Researcher: The target is a ribonuclease D C-terminal HRDC domain-containing protein from Paraphotobacterium marinum, possibly just one domain of it. The binder is a 64-residue minibinder.

Target sequence: MNLNEMKHHGKHLITILSKMKDVCVSKYPNKILKIDDTPKYKKTHKEILKRLIELSLEFEIPREALFSKKMIKQLIEWAWLDEYDQTNLPVLIQSWRFDIVYKSVRNILEQN

Starting binder: SLEEILEIVEEAIEKLKRFLKENPDPSSEDSMIFAELLDIRYDLKKAIEEREERRRSRRERRRQ

Predicted complex (target, then binder):
């Protein structure tokens, strides 16, 4: 089975298994706050980004598979605006990412 | 079985990982597939672990 066939079979498998998951994606509330314009946010974002790049290399996971700019913003909003709400965790600390990411980003969030 | 499905997912992960090493600038789609496979593997491992915990719990009750 060549690589293109593997990609097609992988996508099909993911689709089938995802349907069995039956996960309802809840909408996040619209937050009309310009925290990303603050020096504190820019500093925190850069520190988290640097650490995530290091983790991507350490665990051999492509950057785009591990994180995105939206995920980093969601994490910071969760810490600063949602006050670490345990019932609505950011993607970066859900599922398989929790084991890789949480300790590293927790330290950064607590410093700021 | 859960183990047989896990083996298929692990093989897919390894093949995609090898492809990504040979093509270090992966497409966004390839990265998304990789992340979804990791998520599926995590769910499968958790399900197997929960099954083993139930088996261990039954053994403990019979020992009493």

What is the site like?

Modeller: It combines the target's N-terminal stretch, from Met1 to about Leu17, with its segments Glu60 to Ala65 and Ser95 to Asp99, mixing hydrophobic and charged side chains. All structures and binding effects here are predicted, and none is measured. Substitutions are always in the binder, and each trial is compared with the parent, the best design so far.

Researcher: The first trial is Lys15Pro/Ser31Ile/Leu38Asp/Tyr42Phe. The starting binder cannot be placed reliably on the target, so the old residues have no known partners. Does this sacrifice binding strength?

Modeller: Yes, predicted strength falls, and the placement stays uncertain. Proline tends to disrupt a helix, which may matter at position 15. The parent stays.

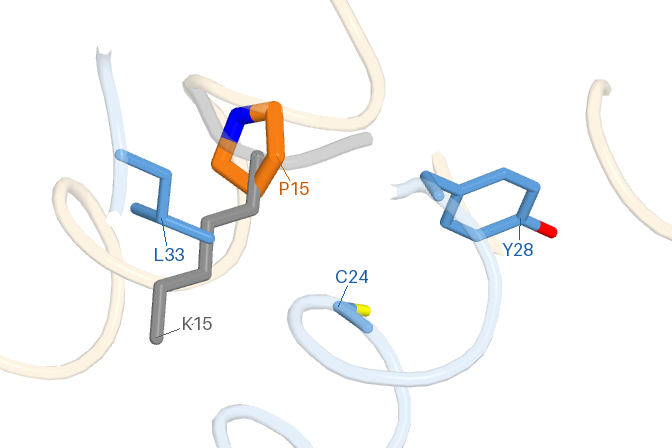
Lys15Pro with target Cys24, Tyr28 and Leu33, the old binder overlaid on the new pose; close-ups show old side chains gray, new ones orange and target residues blue. Throughout, dashed lines are the polar contacts of just the one model drawn; a bond that most other predictions lack is treated as absent in the text.

Researcher: Again with no known partners, tighter or looser binding after Lys17Arg/Ile33Thr/Arg56Gly?

Modeller: Neither, really, in the prediction. There is still no dependable pose, and the substitutions are dropped.

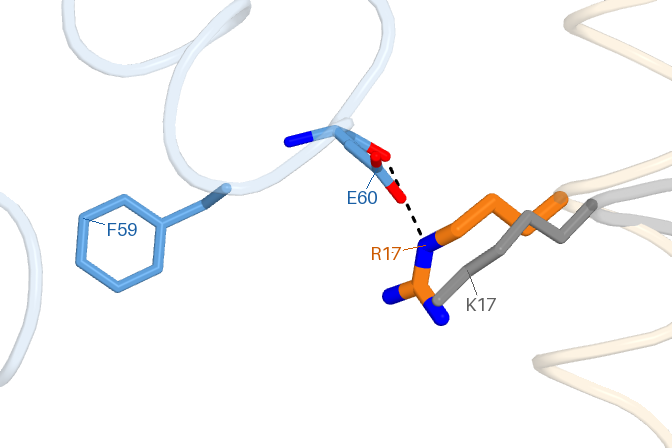
Lys17Arg with target Phe59 and Glu60.

Researcher: Can I order Phe34Thr/Ala35Lys/Asp39Asn/Tyr42Met, all in that parent's second helix, without worrying about losing binding?

Modeller: No, binding is predicted to drop. With neither design docking clearly, contacts offer no explanation. The parent stays.

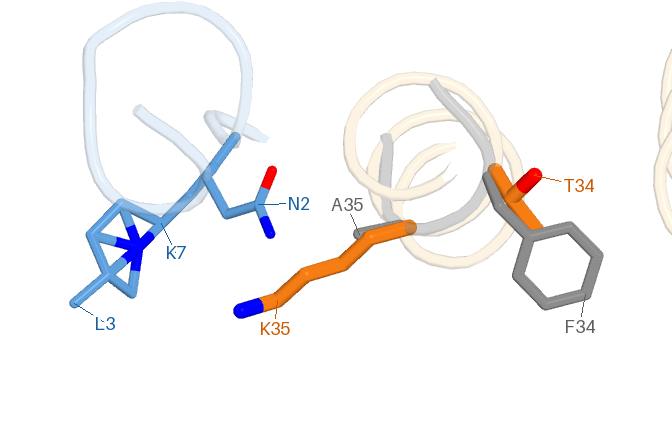
Phe34Thr and Ala35Lys with target Asn2, Leu3 and Lys7, the old binder overlaid on the new pose.

Researcher: After Val9Gln/Ser31Trp/Leu37Asp, in the same unplaced parent, how well does this binder bind?

Modeller: Less well than before, by prediction, and it remains unplaced. Making two hydrophobic helix positions polar might weaken the fold. We discard it.

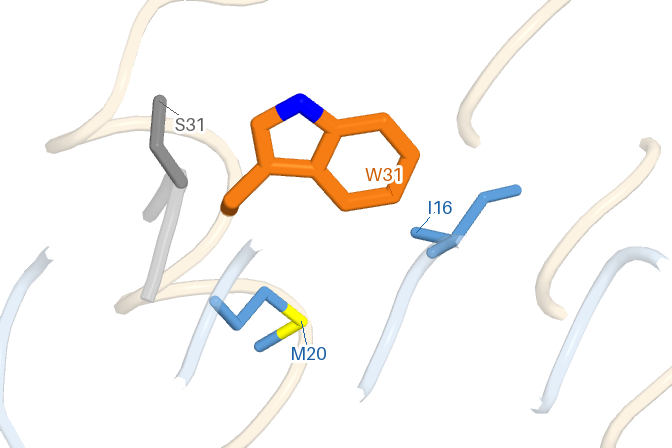
Ser31Trp with target Ile16 and Met20, the old binder overlaid on the new pose.

Researcher: Ser31 and Leu38 likewise have no defined partners. Does Ser31His/Leu38Met sacrifice binding strength?

Modeller: No, predicted strength improves, and a clear pose emerges. His31 rests against target Pro62, Glu64 and Ala65, while Met38 meets target Trp96. A ring offers more surface than serine, and flexible methionine suits an aromatic face, though either substitution could be responsible. This becomes the parent.

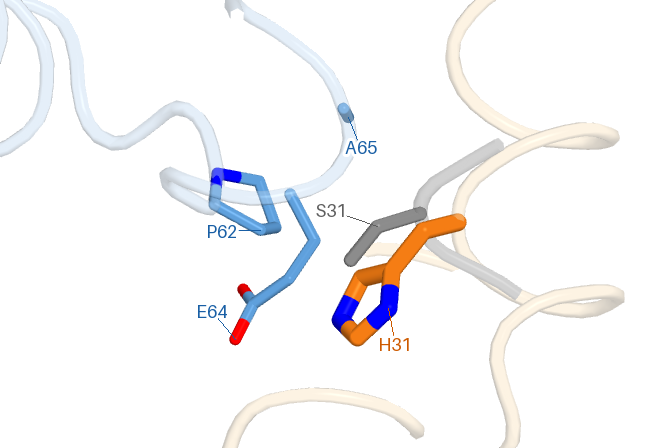
Ser31His with target Pro62, Glu64 and Ala65.

Researcher: Next is Ala12Asp/Lys17Arg/Glu36Ala. Ala12 has no regular partner, Lys17 grazes target Phe59 and Glu60, and Glu36 lies against target Ile14. Tighter or looser?

Modeller: Tighter, as modelled. Arg17 hydrogen-bonds to the backbone of target Glu60, while Asp12 and Ala36 make no consistent contact. Arginine's reach may help, as may removing a charge beside a hydrophobic patch. Lys17Arg brought no evident gain earlier, but with different companions and an unplaced parent. All three are carried forward.

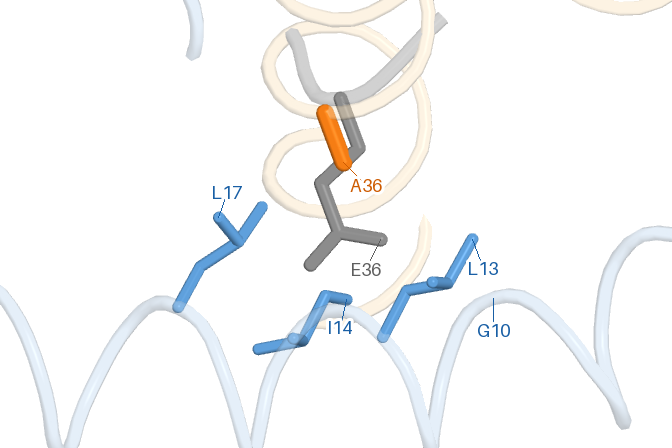
Glu36Ala with target Gly10, Leu13, Ile14 and Leu17.

Researcher: Phe19, in the first helix, has no lasting contact with the target. Can I order Phe19Tyr without worrying about losing binding?

Modeller: Yes, binding is expected to improve. Tyr19 lies against target Leu3 and Lys7 and hydrogen-bonds to that lysine. Elsewhere, binder Asp39 gains a salt bridge to target Lys21, and binder Ile40 reaches target Leu13. The added hydroxyl is the only change, and it plausibly anchors the ring. Tyr19 is kept.

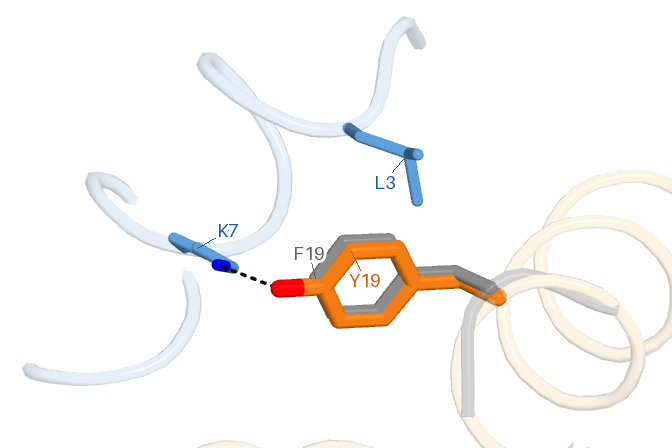
Phe19Tyr with target Leu3 and Lys7.

Researcher: Now Asp12Ala/Glu29Val/Met38Leu/Arg56Gly. In this parent, Asp12 touches target Met6, Glu29 forms a salt bridge with target Lys11, Met38 touches target Trp96, and Arg56 is free. How well does the variant bind?

Modeller: Probably less well, the prediction says. Leu38 contacts target Ile61 and Trp96, but Ala12 and Val29 lose their partners and the pose shifts. Binder Leu16 leaves target Met6, and Tyr19 loses target Leu3 and its hydrogen bond. The shift may be the cost, though its cause is not isolated. The parent stays.

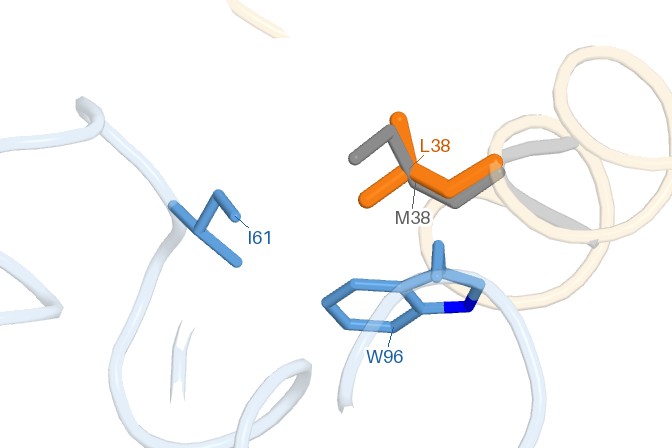
Met38Leu with target Ile61 and Trp96.

Researcher: Phe34 sits against target Ile61, Pro62 and Ala65, and the backbone of Ala35 hydrogen-bonds to target Trp96. Does Phe34Met/Ala35Gly sacrifice binding strength?

Modeller: Yes, the predicted loss is large, and the pose becomes uncertain. Methionine may cover that patch less well than a ring, and glycine may loosen the helix. Neither is kept.

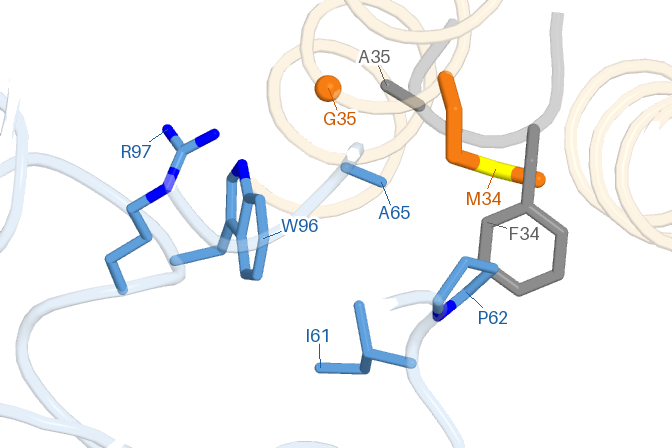
Phe34Met and Ala35Gly with target Ile61, Pro62, Ala65, Trp96 and Arg97.

Researcher: Consider Met32Leu/Ala35Leu/Asp39Leu/Asp43Glu. Met32 touches target Ile14, Ala35 has that backbone bond, and Asp43 is free. Asp39 pairs with target Lys21, hydrogen-bonds to target Ser95 and Trp96, and leans on the tryptophan. Tighter or looser?

Modeller: Much looser, by prediction, with no trustworthy placement. Leucine cannot make aspartate's polar bonds, and it may crowd position 35. The parent stays.

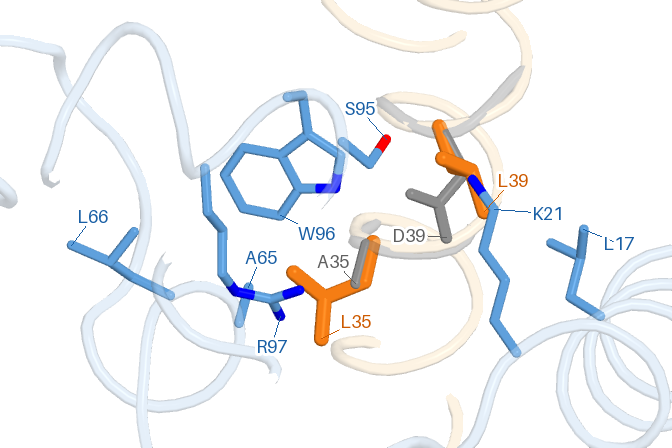
Asp39Leu and Ala35Leu with target Lys21, Ala65, Ser95, Trp96 and Arg97, the variant overlaid on the earlier pose.

Researcher: Arg17 bonds to the backbone of target Glu60, Leu20 touches target Pro62, Ala36 skims target Leu17, and Tyr42 lies on target Ser95 and Trp96. Can I order Arg17Met/Leu20Phe/Ala36Asp/Tyr42Met without worrying?

Modeller: No, predicted binding drops steeply and the docking is no longer clear. Losing a hydrogen bond, losing a ring and putting charge beside a leucine could each contribute. We discard it.

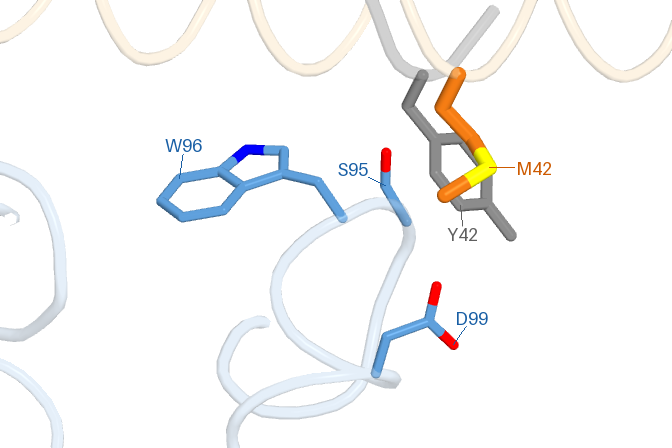
Tyr42Met with target Ser95, Trp96 and Asp99.

Researcher: Phe34 still covers the patch around target Pro62, and Asp39 holds target Lys21, Ser95 and Trp96. After Phe34Ile/Asp39Glu, how well does this binder bind?

Modeller: Far less well, as computed, and without a settled pose. Both changes preserve the general chemistry, which suggests that shape or length matters at one position at least. The parent stays.

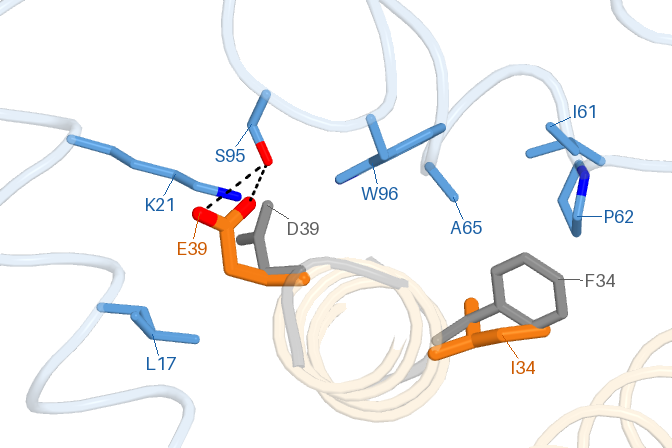
Asp39Glu and Phe34Ile with target Lys21, Ile61, Pro62, Ala65, Ser95 and Trp96.

Researcher: Glu4 is clear of the target, and Glu29 has its salt bridge to target Lys11. Does Glu4Arg/Glu29Pro sacrifice binding strength?

Modeller: No, predicted strength improves, although neither new residue holds a contact. Binder Pro26 gains target Glu64, but the salt bridge goes, Leu16 leaves target Met6, and Tyr19 loses target Leu3 and its hydrogen bond. The contacts do not explain the gain, though proline is often tolerated near a helix's start. This is the new parent.

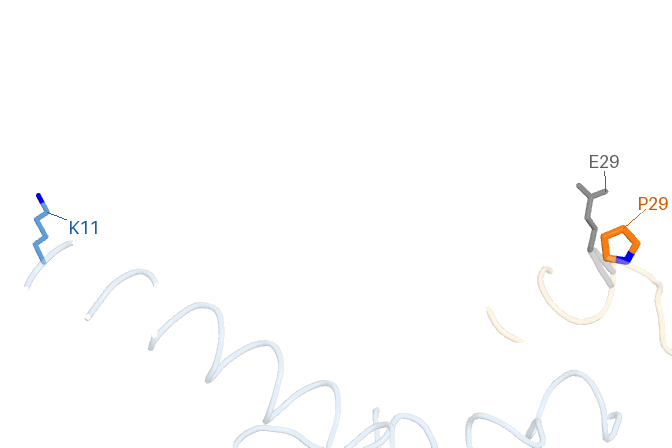
Glu29Pro with target Lys11.

Researcher: Now Arg17 touches target Glu60 and bonds to its backbone, Leu20 brushes target Pro62, Phe34 covers target Pro62 and Ala65, and Tyr42 meets target Ser95 and Trp96. Tighter or looser after Arg17Lys/Leu20Val/Phe34Met/Tyr42Phe?

Modeller: Much looser in the prediction. Yet Lys17 keeps the hydrogen bond, Val20 touches target Pro62, and Met34 and Phe42 keep their predecessors' partners. Position 17 loses its packing, as does binder Asp39 against target Trp96, which hardly accounts for so large a fall. The parent stays.

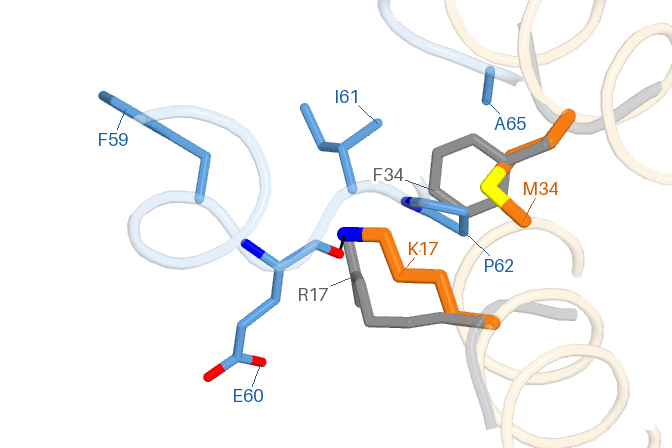
Phe34Met and Arg17Lys with target Phe59, Glu60, Ile61, Pro62 and Ala65.

Researcher: Pro26, in the loop, touches target Glu64, and Phe34 and Tyr42 sit as just described. Can I order Pro26Ile/Phe34Leu/Tyr42Asn without worrying?

Modeller: No, binding is expected to fall sharply, and the binder cannot be placed. Removing two aromatic rings and a loop-stiffening proline may cost both surface and shape. None is kept.

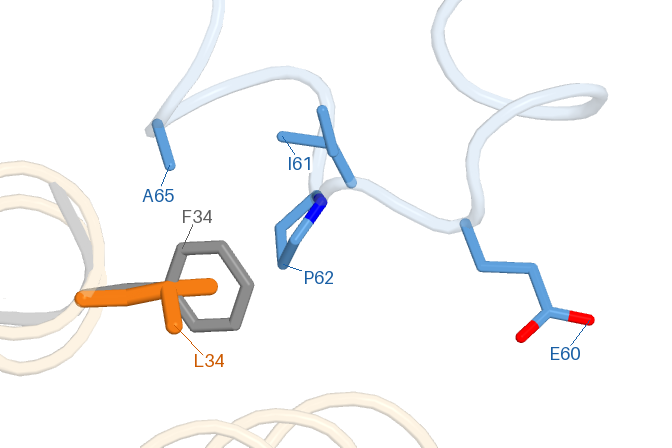
Phe34Leu with target Glu60, Ile61, Pro62 and Ala65, the variant overlaid on the earlier pose.

Researcher: Take Arg17Leu/Phe34Tyr/Ala35Leu/Asp39Glu. Arg17 holds target Glu60, Phe34 covers target Pro62 and Ala65, Ala35 grazes target Ala65, Trp96 and Arg97, and Asp39 bonds to target Ser95 and Trp96. How well does the variant bind?

Modeller: Far less well, by prediction, with the pose in doubt. Three neighbouring side chains grow, so crowding is plausible, and leucine cannot make arginine's hydrogen bond. The parent stays.

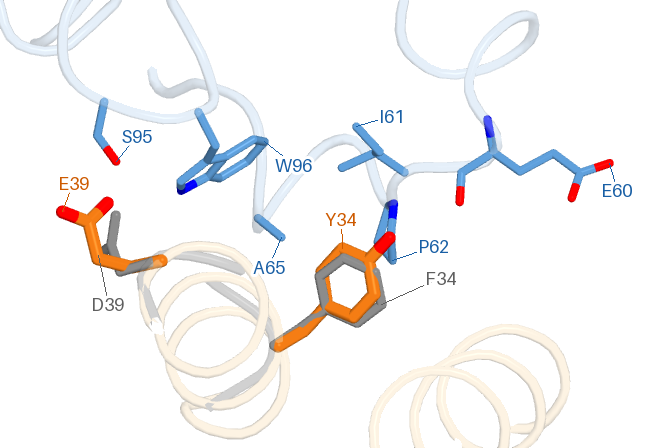
Phe34Tyr and Asp39Glu with target Ile61, Pro62, Ala65, Ser95 and Trp96, the variant overlaid on the earlier pose.

Researcher: Ile8, Glu11 and Pro29 have no regular partners, and Leu20 only brushes target Pro62. Does Ile8Arg/Glu11Ala/Leu20Ile/Pro29Glu sacrifice binding strength?

Modeller: No, modelled strength improves. Ile20 settles against target Pro62 and Glu29 recovers its salt bridge to target Lys11, while Arg8 and Ala11 stay free. Leu16 regains target Met6, and Tyr19 regains target Leu3 and its hydrogen bond, though Pro26 leaves target Glu64. The restored contacts may help, but no single substitution can be credited. All four are carried forward.

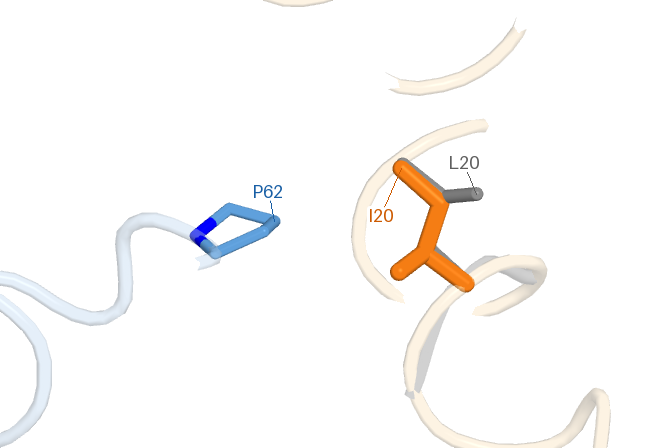
Leu20Ile with target Pro62, the old binder overlaid on the new pose.

Researcher: Ala35 makes only glancing contact with target Ala65, Trp96 and Arg97. Tighter or looser after Ala35Leu alone?

Modeller: Much looser, as predicted, and the defined pose disappears. Alanine's light contact probably reflects a gap too narrow for leucine. This substitution could by itself account for the earlier losses that included it. Ala35 stays.

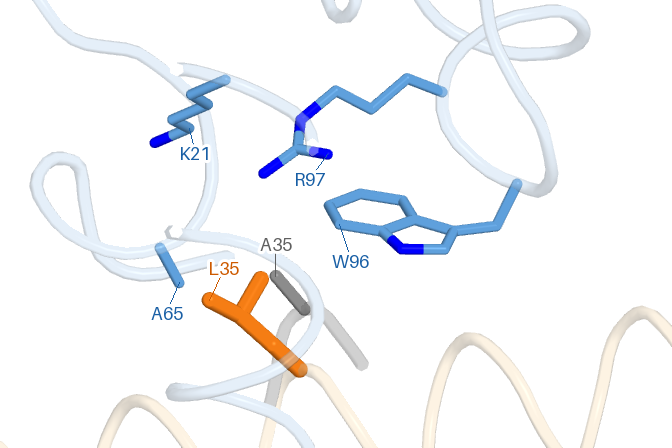
Ala35Leu with target Lys21, Ala65, Trp96 and Arg97.

Researcher: Binder Ile5 and Glu7 hold no contact with the target. Can I order Ile5Ser/Glu7Arg without worrying about losing binding?

Modeller: Yes, predicted binding holds about steady. The new residues are also away from the interface, which likely explains it, although Tyr19 loses its packing against target Lys7. The parent stays.

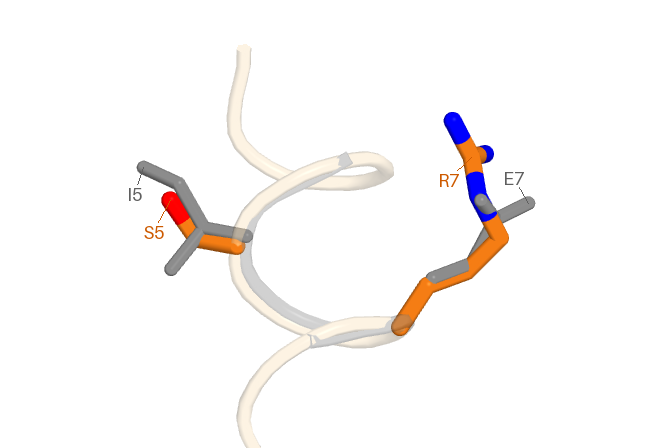
Ile5Ser and Glu7Arg, with no target residue near enough to draw.

Researcher: Which design is best overall?

Modeller: The present parent, which has a confident modelled interface and is predicted to bind far better than the start. It carries Glu4Arg/Ile8Arg/Glu11Ala/Ala12Asp/Lys17Arg/Phe19Tyr/Leu20Ile/Ser31His/Glu36Ala/Leu38Met.

Final binder: SLERILERVEADIEKLRRYIKENPDPSSEDHMIFAALMDIRYDLKKAIEEREERRRSRRERRRQ

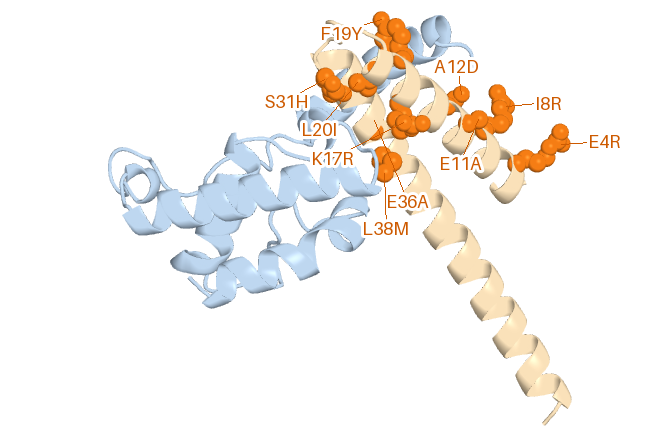
The final complex, target pale blue and binder pale orange, with side chains that differ from the start as orange spheres.

Researcher: So what does this target want from a binder?

Modeller: The predictions favor a closely fitted second helix. It puts the rings of His31 and Phe34 by target Pro62 and Ala65, and Met38 and Tyr42 against target Trp96, with a short acid, Asp39, bonding to target Ser95 and Trp96. Hydrophobic Met32, Ile33, Ala36 and Leu37 cover the target's helix from Met6 to Ile14, while acidic Glu29 and Asp30 pair with target Lys11 and Lys7. On the binder's first helix, they favor tyrosine at 19 for target Leu3 and Lys7, arginine at 17 beside target Glu60, and aliphatic side chains at 16 and 20 for target Met6 and Pro62.

The firmest lessons, from single substitutions, are to use Tyr19 and avoid leucine's bulk at 35. Every variant replacing Phe34, Asp39 or Tyr42 also fares worse, though always alongside other changes. The predictions favor leaving those three alone, even when a replacement looks conservative.